User: The target is a YdhG-like domain-containing protein: MTVVDDYISEFPEQTQSIMQQMRTIIHQEAPGVKEKISYGMPTFFTNGNLVHFAGYKKHIGFYPAPSAISQFEDQLKEYKYAKGSVQFPLNQPIPYDLIRKMVQFRVKESDL

The starting nanobody, numbered sequentially, is: EVQLVESGGGLVQAGGSLRLSCVASGITVSINFMAWYRQPPGNERDWVATIVGDDIVYADSVKGRFTVSRDNAKNTLYLQMNSLEPEDTATYYCWDEDNKIWGQGTLVTVSS

Reply: All structures and binding outcomes here are computed predictions, not measurements.

User: Comment on whether Ala35→Arg + Trp95→Val favours binding. Both binder residues rest against target Tyr39, and Trp95 also hydrogen-bonds to it.

Reply: It strongly disfavours predicted binding, so the starting design remains the parent. No reliable pose emerges. Arginine may crowd the target's tyrosine, while valine probably cannot cover it as tryptophan does.

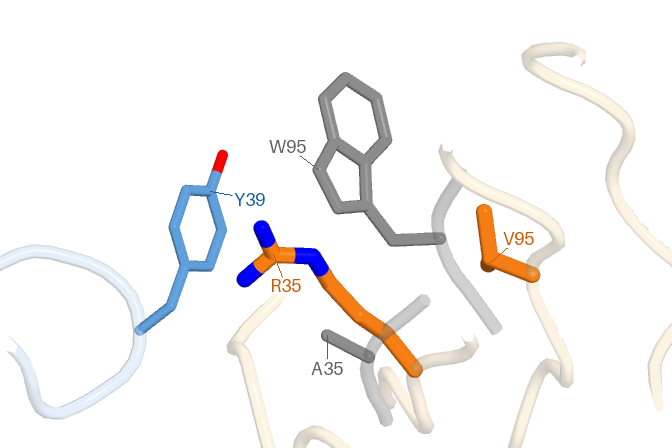
Ala35→Arg + Trp95→Val beside target Tyr39, with old side chains gray, new ones orange and target residues blue. Dashes in these pictures mark polar contacts in a single prediction; the description keeps to bonds found in a majority of the models.

User: Is Thr50→Leu + Asp98→Arg an improvement? Thr50 touches target Tyr39 and hydrogen-bonds to its backbone; Asp98 meets target Pro66.

Reply: No, a large predicted regression, and the parent stays. The binder's placement is uncertain, so poor leucine fit and the reversed charge are only possible explanations.

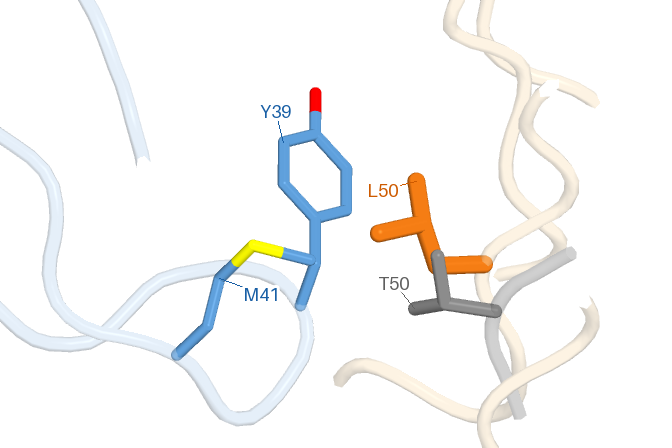
Thr50→Leu beside target Tyr39 and Met41.

User: Does Phe33→Tyr + Val52→Ser give the target a stronger partner? Phe33 contacts target Tyr39, Met41 and Tyr63, and Val52 shares that last contact.

Reply: No, a much weaker one is predicted, with no dependable pose. Both swaps add hydroxyls, which may suit this largely hydrophobic patch poorly.

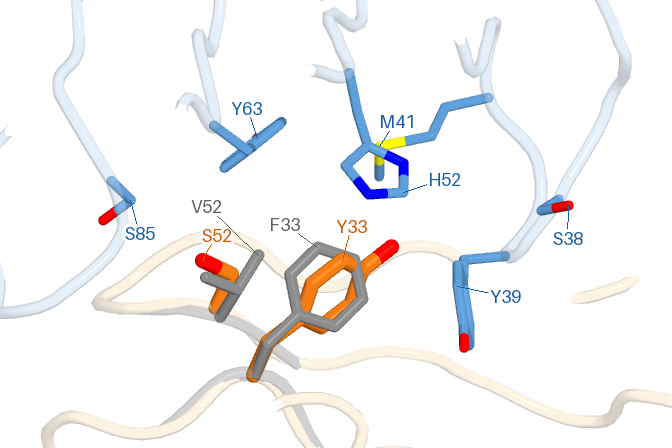
Phe33→Tyr + Val52→Ser laid onto the parent's pose, near target Tyr39, Met41 and Tyr63.

User: In CDR3, Lys100 only grazes target Asn49. True or false: Lys100→Leu binds less tightly than the parent.

Reply: False; modelled binding is roughly equal, and the parent is kept. Leucine finds no lasting contact, while binder Val57 gains one with target Gly40. The lysine probably contributes little.

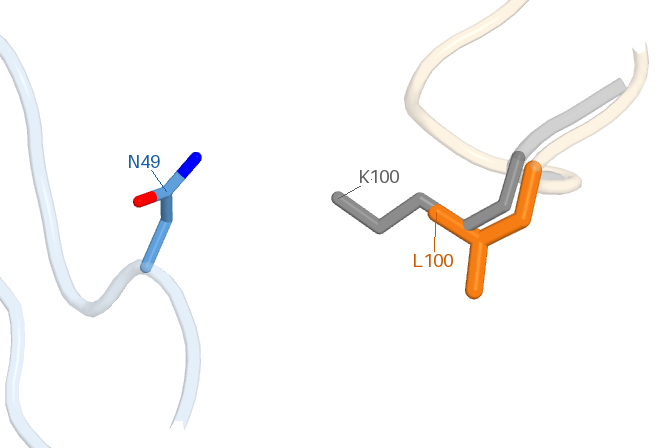
Lys100→Leu near target Asn49.

User: How does Ile31→Glu + Lys100→Arg affect binding? Ile31, in CDR1, lies against target Lys83, and Lys100 brushes target Asn49.

Reply: It favours predicted binding, and this design becomes the parent. Glu31 still touches target Lys83, while Arg100 has no steady partner. Opposite charges may help at position 31, but no salt bridge appears and neither swap is isolated.

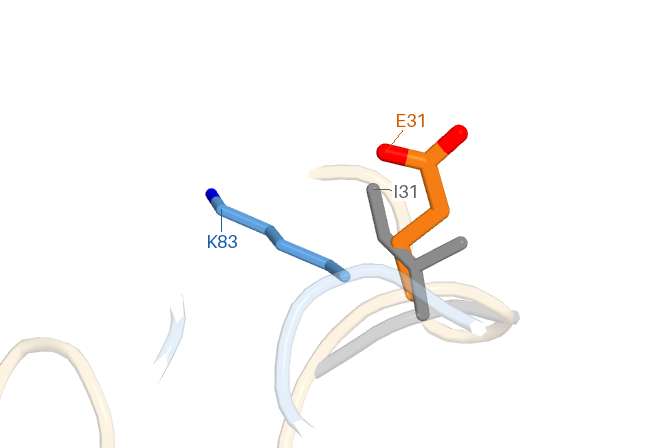
Ile31→Glu beside target Lys83.

User: Does Asn32→Asp + Phe33→Ile improve binding? Asn32 skims target Lys83; Phe33 spans target Tyr39, Met41 and Tyr63.

Reply: No, the prediction is far worse. Asp32 forms a salt bridge with target Lys83, but Ile33 holds no stable contact, and binder Ala35 and Trp95 lose their packing against target Tyr39. The charge pair apparently cannot replace the aromatic ring.

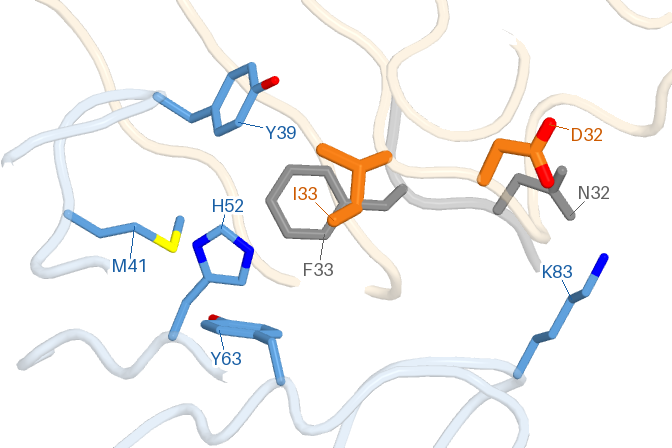
Asn32→Asp + Phe33→Ile among target Tyr39, Met41, Tyr63 and Lys83.

User: Would Thr50→Tyr + Asp55→Tyr make a stronger partner? In CDR2, Thr50 bonds to the backbone of target Tyr39. Asp55 touches target Tyr56 and Tyr63 and hydrogen-bonds to target His59, Tyr63 and Gln87.

Reply: No, a far weaker one is expected. There is no trustworthy pose, but two bulky rings plausibly overfill spaces suited to short side chains.

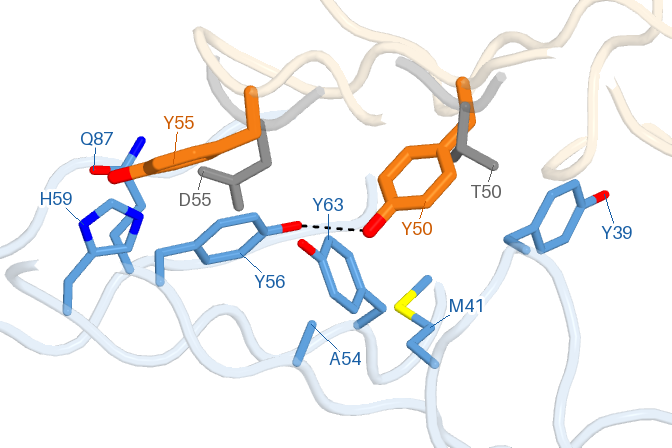
Thr50→Tyr + Asp55→Tyr near target Tyr39, His59, Tyr63 and Gln87.

User: Glu31 meets target Lys83, and Trp95 both packs against and bonds to target Tyr39. True or false: Glu31→Gln + Trp95→Lys loosens binding.

Reply: True, it is predicted to bind less tightly. Gln31 touches target Ala82 and hydrogen-bonds to the backbone of target Lys83, but Lys95 finds no steady partner. Binder Phe33 loses target Met41, while target Tyr39 loses its Ala35 contact and Thr50 bond. Removing tryptophan probably unsettles this cluster.

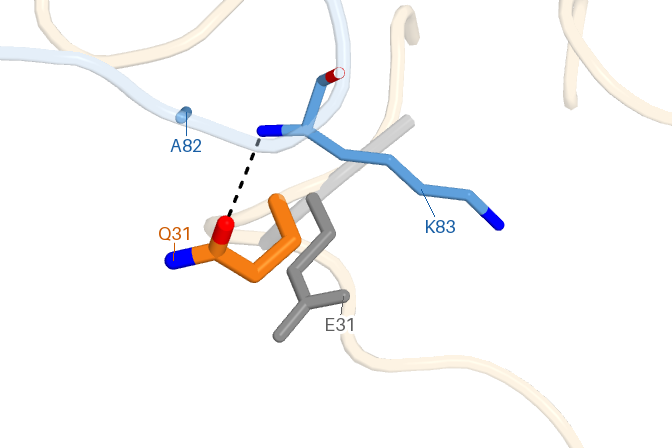
Glu31→Gln beside target Ala82 and Lys83.

User: Does Asp55→Asn + Trp95→Val favour or disfavour binding? Asp55 bonds to target His59, Tyr63 and Gln87, and Trp95 to target Tyr39.

Reply: It heavily disfavours computed binding and leaves the pose unresolved. Every design lacking Trp95 has fallen back, which suggests its ring matters, though losing the aspartate's charge could also hurt.

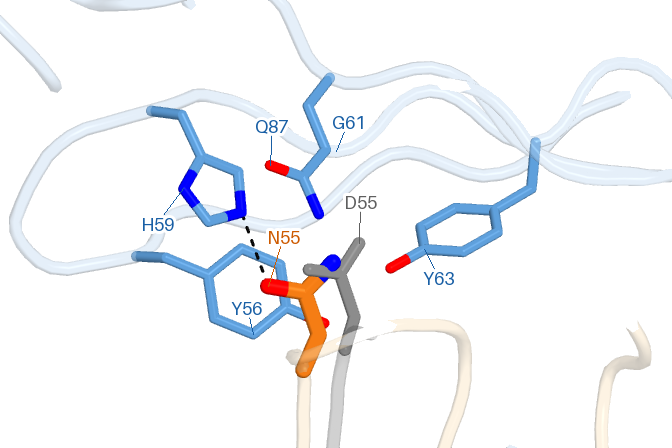
Asp55→Asn among target His59, Tyr63 and Gln87.

User: Is Thr50→Tyr + Val52→Tyr an improvement? The old residues sit against target Tyr39 and Tyr63, respectively.

Reply: No, a large modelled regression. The binder docks differently: Tyr50 meets target Tyr56, while Tyr52 touches target His59 and Gln87 and hydrogen-bonds to target Lys80. The rings likely cannot fit the original arrangement.

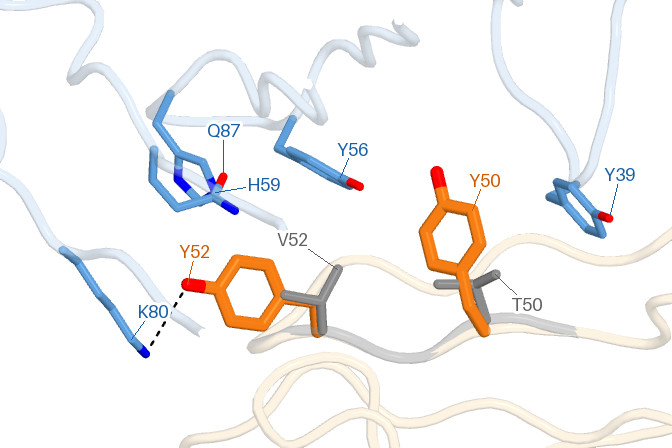
Thr50→Tyr + Val52→Tyr, with the parent laid onto the new pose, near target Tyr56, His59, Lys80 and Gln87.

User: Check whether Val57→Ile gives a stronger partner. This CDR2 valine contacts target Gly40 and Tyr56.

Reply: Yes, a stronger one is predicted, and it becomes the parent. Ile57 rests on target Tyr56, where its extra carbon probably improves the hydrophobic fit. Elsewhere, binder Glu97 gains a hydrogen bond to target His52, and Arg100 lies near the like-charged target Arg106.

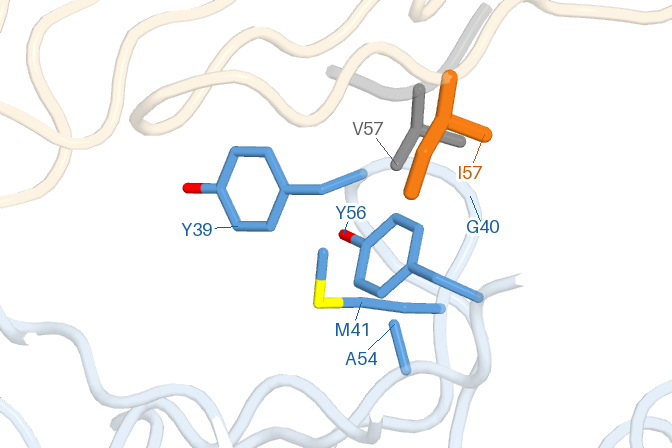
Val57→Ile near target Gly40, Met41 and Tyr56.

User: Asn32 grazes target Lys83, and Thr50 bonds to the backbone of target Tyr39. True or false: Asn32→Glu + Thr50→Ile weakens binding.

Reply: False; predicted binding is about equal, so the parent stays. Glu32 forms a salt bridge with target Lys83, and Ile50 touches target Tyr39 without the bond. Binder Tyr37 and Asp55 gain hydrogen bonds, while Phe33, Ala35 and Trp95 lose some packing. Gains and losses may cancel.

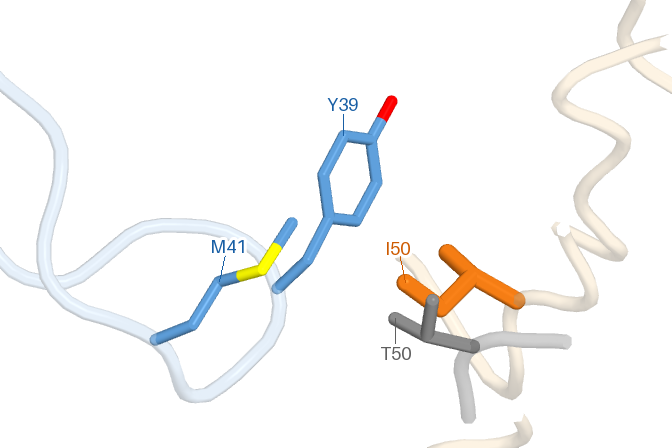
Thr50→Ile beside target Tyr39 and Met41.

User: Comment on Phe33→Gln + Arg100→Pro. Phe33 nestles against target Tyr39, Met41 and Tyr63; Arg100 is near target Arg106.

Reply: It sharply disfavours modelled binding. Gln33 only skims the ring's former partners and target His52, and Pro100 makes no lasting contact. Lost aromatic packing is a likely cause, although proline may also distort CDR3.

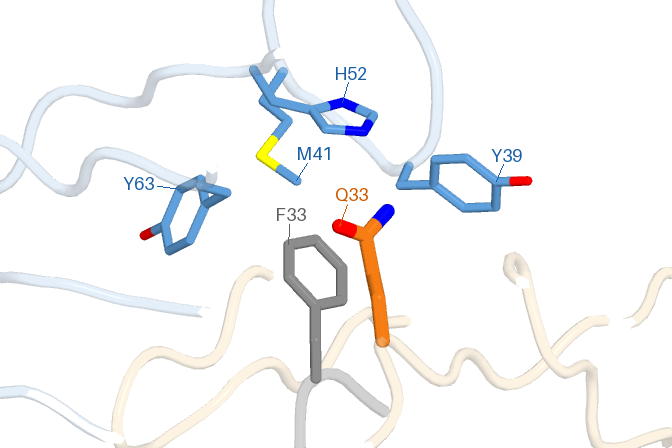
Phe33→Gln among target Tyr39, Met41, His52 and Tyr63.

User: Does Glu31→Lys + Val52→Gln improve on the parent? Glu31 now shares a backbone-to-backbone hydrogen bond with target Lys83, and Val52 touches target Tyr63.

Reply: No, a large predicted regression. Lys31 keeps that bond, while Gln52 contacts target Tyr63 and Ser85 and bonds to the backbone of target Gly84. These contacts do not explain the drop. Repulsion between the lysines may contribute, as may binder Glu97 losing its bond to target His52.

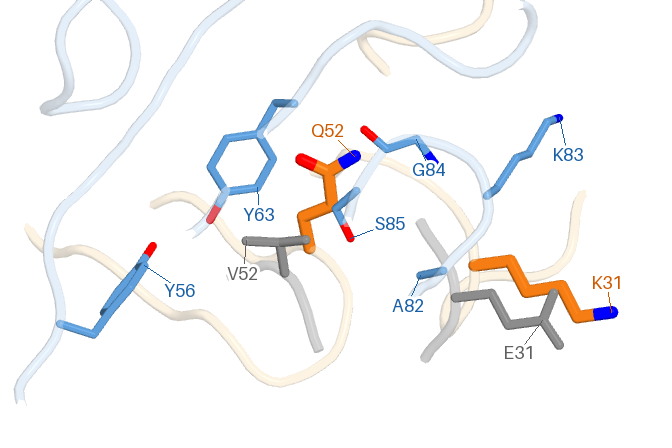
Glu31→Lys + Val52→Gln near target Tyr63, Lys83, Gly84 and Ser85.

User: Would Glu31→Ile + Arg100→Lys give a stronger partner? Glu31 has its backbone bond to target Lys83, and Arg100 neighbours target Arg106.

Reply: No, a weaker one is predicted. Ile31 again leans on target Lys83, Lys100 brushes target Asn49, and Glu97 loses its bond to target His52. This reversal supports the pair's earlier benefit without separating the swaps.

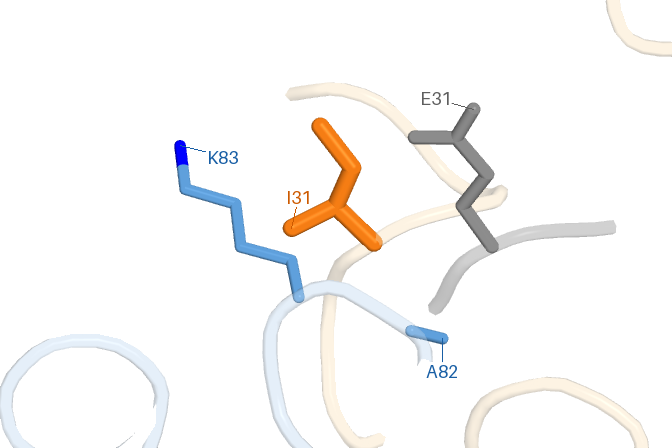
Glu31→Ile beside target Ala82 and Lys83.

User: Glu31 bonds to target Lys83. Glu97, in CDR3, hydrogen-bonds to target Tyr39 and His52 and packs against the former. True or false: Glu31→Leu + Glu97→Tyr binds less tightly.

Reply: False; it is predicted to bind more tightly and becomes the parent. Leu31 retains the backbone bond. Tyr97 lies against target Tyr39 and His52 and hydrogen-bonds to target Asn49 and His52, while binder Asn99 gains a bond to target Lys83. Tyrosine plausibly helps by combining ring packing with polar contacts, but either swap could contribute.

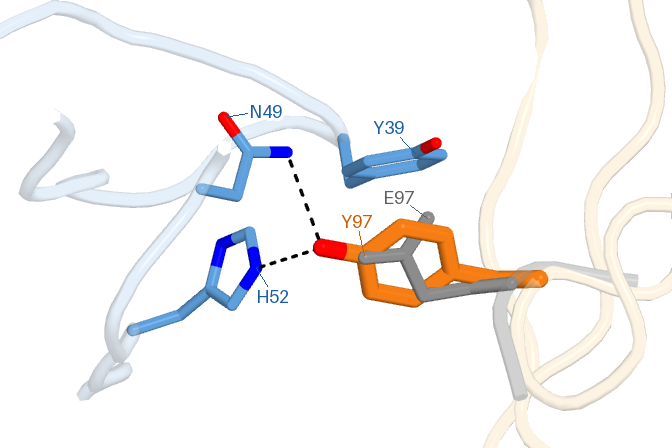
Glu97→Tyr among target Tyr39, Asn49 and His52.

User: Which design is best overall?

Reply: The one carrying Ile31→Leu + Val57→Ile + Glu97→Tyr + Lys100→Arg, predicted to bind far better than the start: EVQLVESGGGLVQAGGSLRLSCVASGITVSLNFMAWYRQPPGNERDWVATIVGDDIIYADSVKGRFTVSRDNAKNTLYLQMNSLEPEDTATYYCWDYDNRIWGQGTLVTVSS

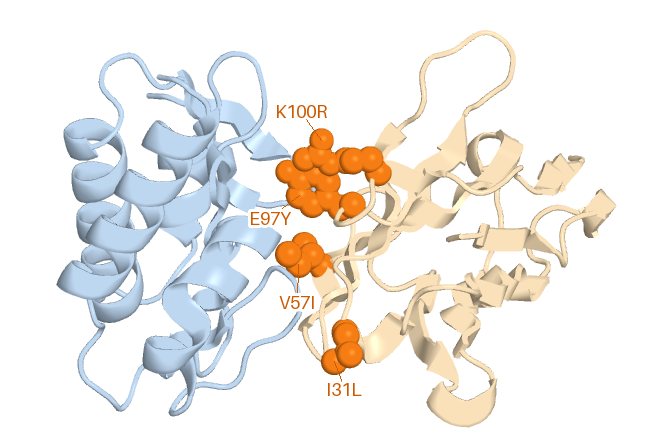
The final complex, with the target pale blue, the binder pale orange and changed side chains as orange spheres.

User: What does this target want from a binder?

Reply: The predictions favour surrounding target Tyr39 with aromatic binder residues: Phe33, Trp95, Tyr97 and the framework's Tyr37 and Trp47, alongside a small Ala35. Position 50 seems to suit a side chain branched near the backbone, either threonine or, at least together with Glu32, isoleucine.

Elsewhere in CDR2, they favour compact Val52 against target Tyr63 and hydrophobic Ile57 against target Tyr56, the only gain traced to a single swap. The best design also keeps Asp54 paired with target Lys80 and Asp55 bonded to target His59 and Gln87. Binder positions 31 and 100 allow more variety.

The predictions argue against replacing Phe33, Trp95 or Asp55, putting bulky residues at 35, 50 or 52, making 52 polar, and perhaps placing positive charge beside target Lys83. These cautions come from paired swaps, so each position's share remains an inference.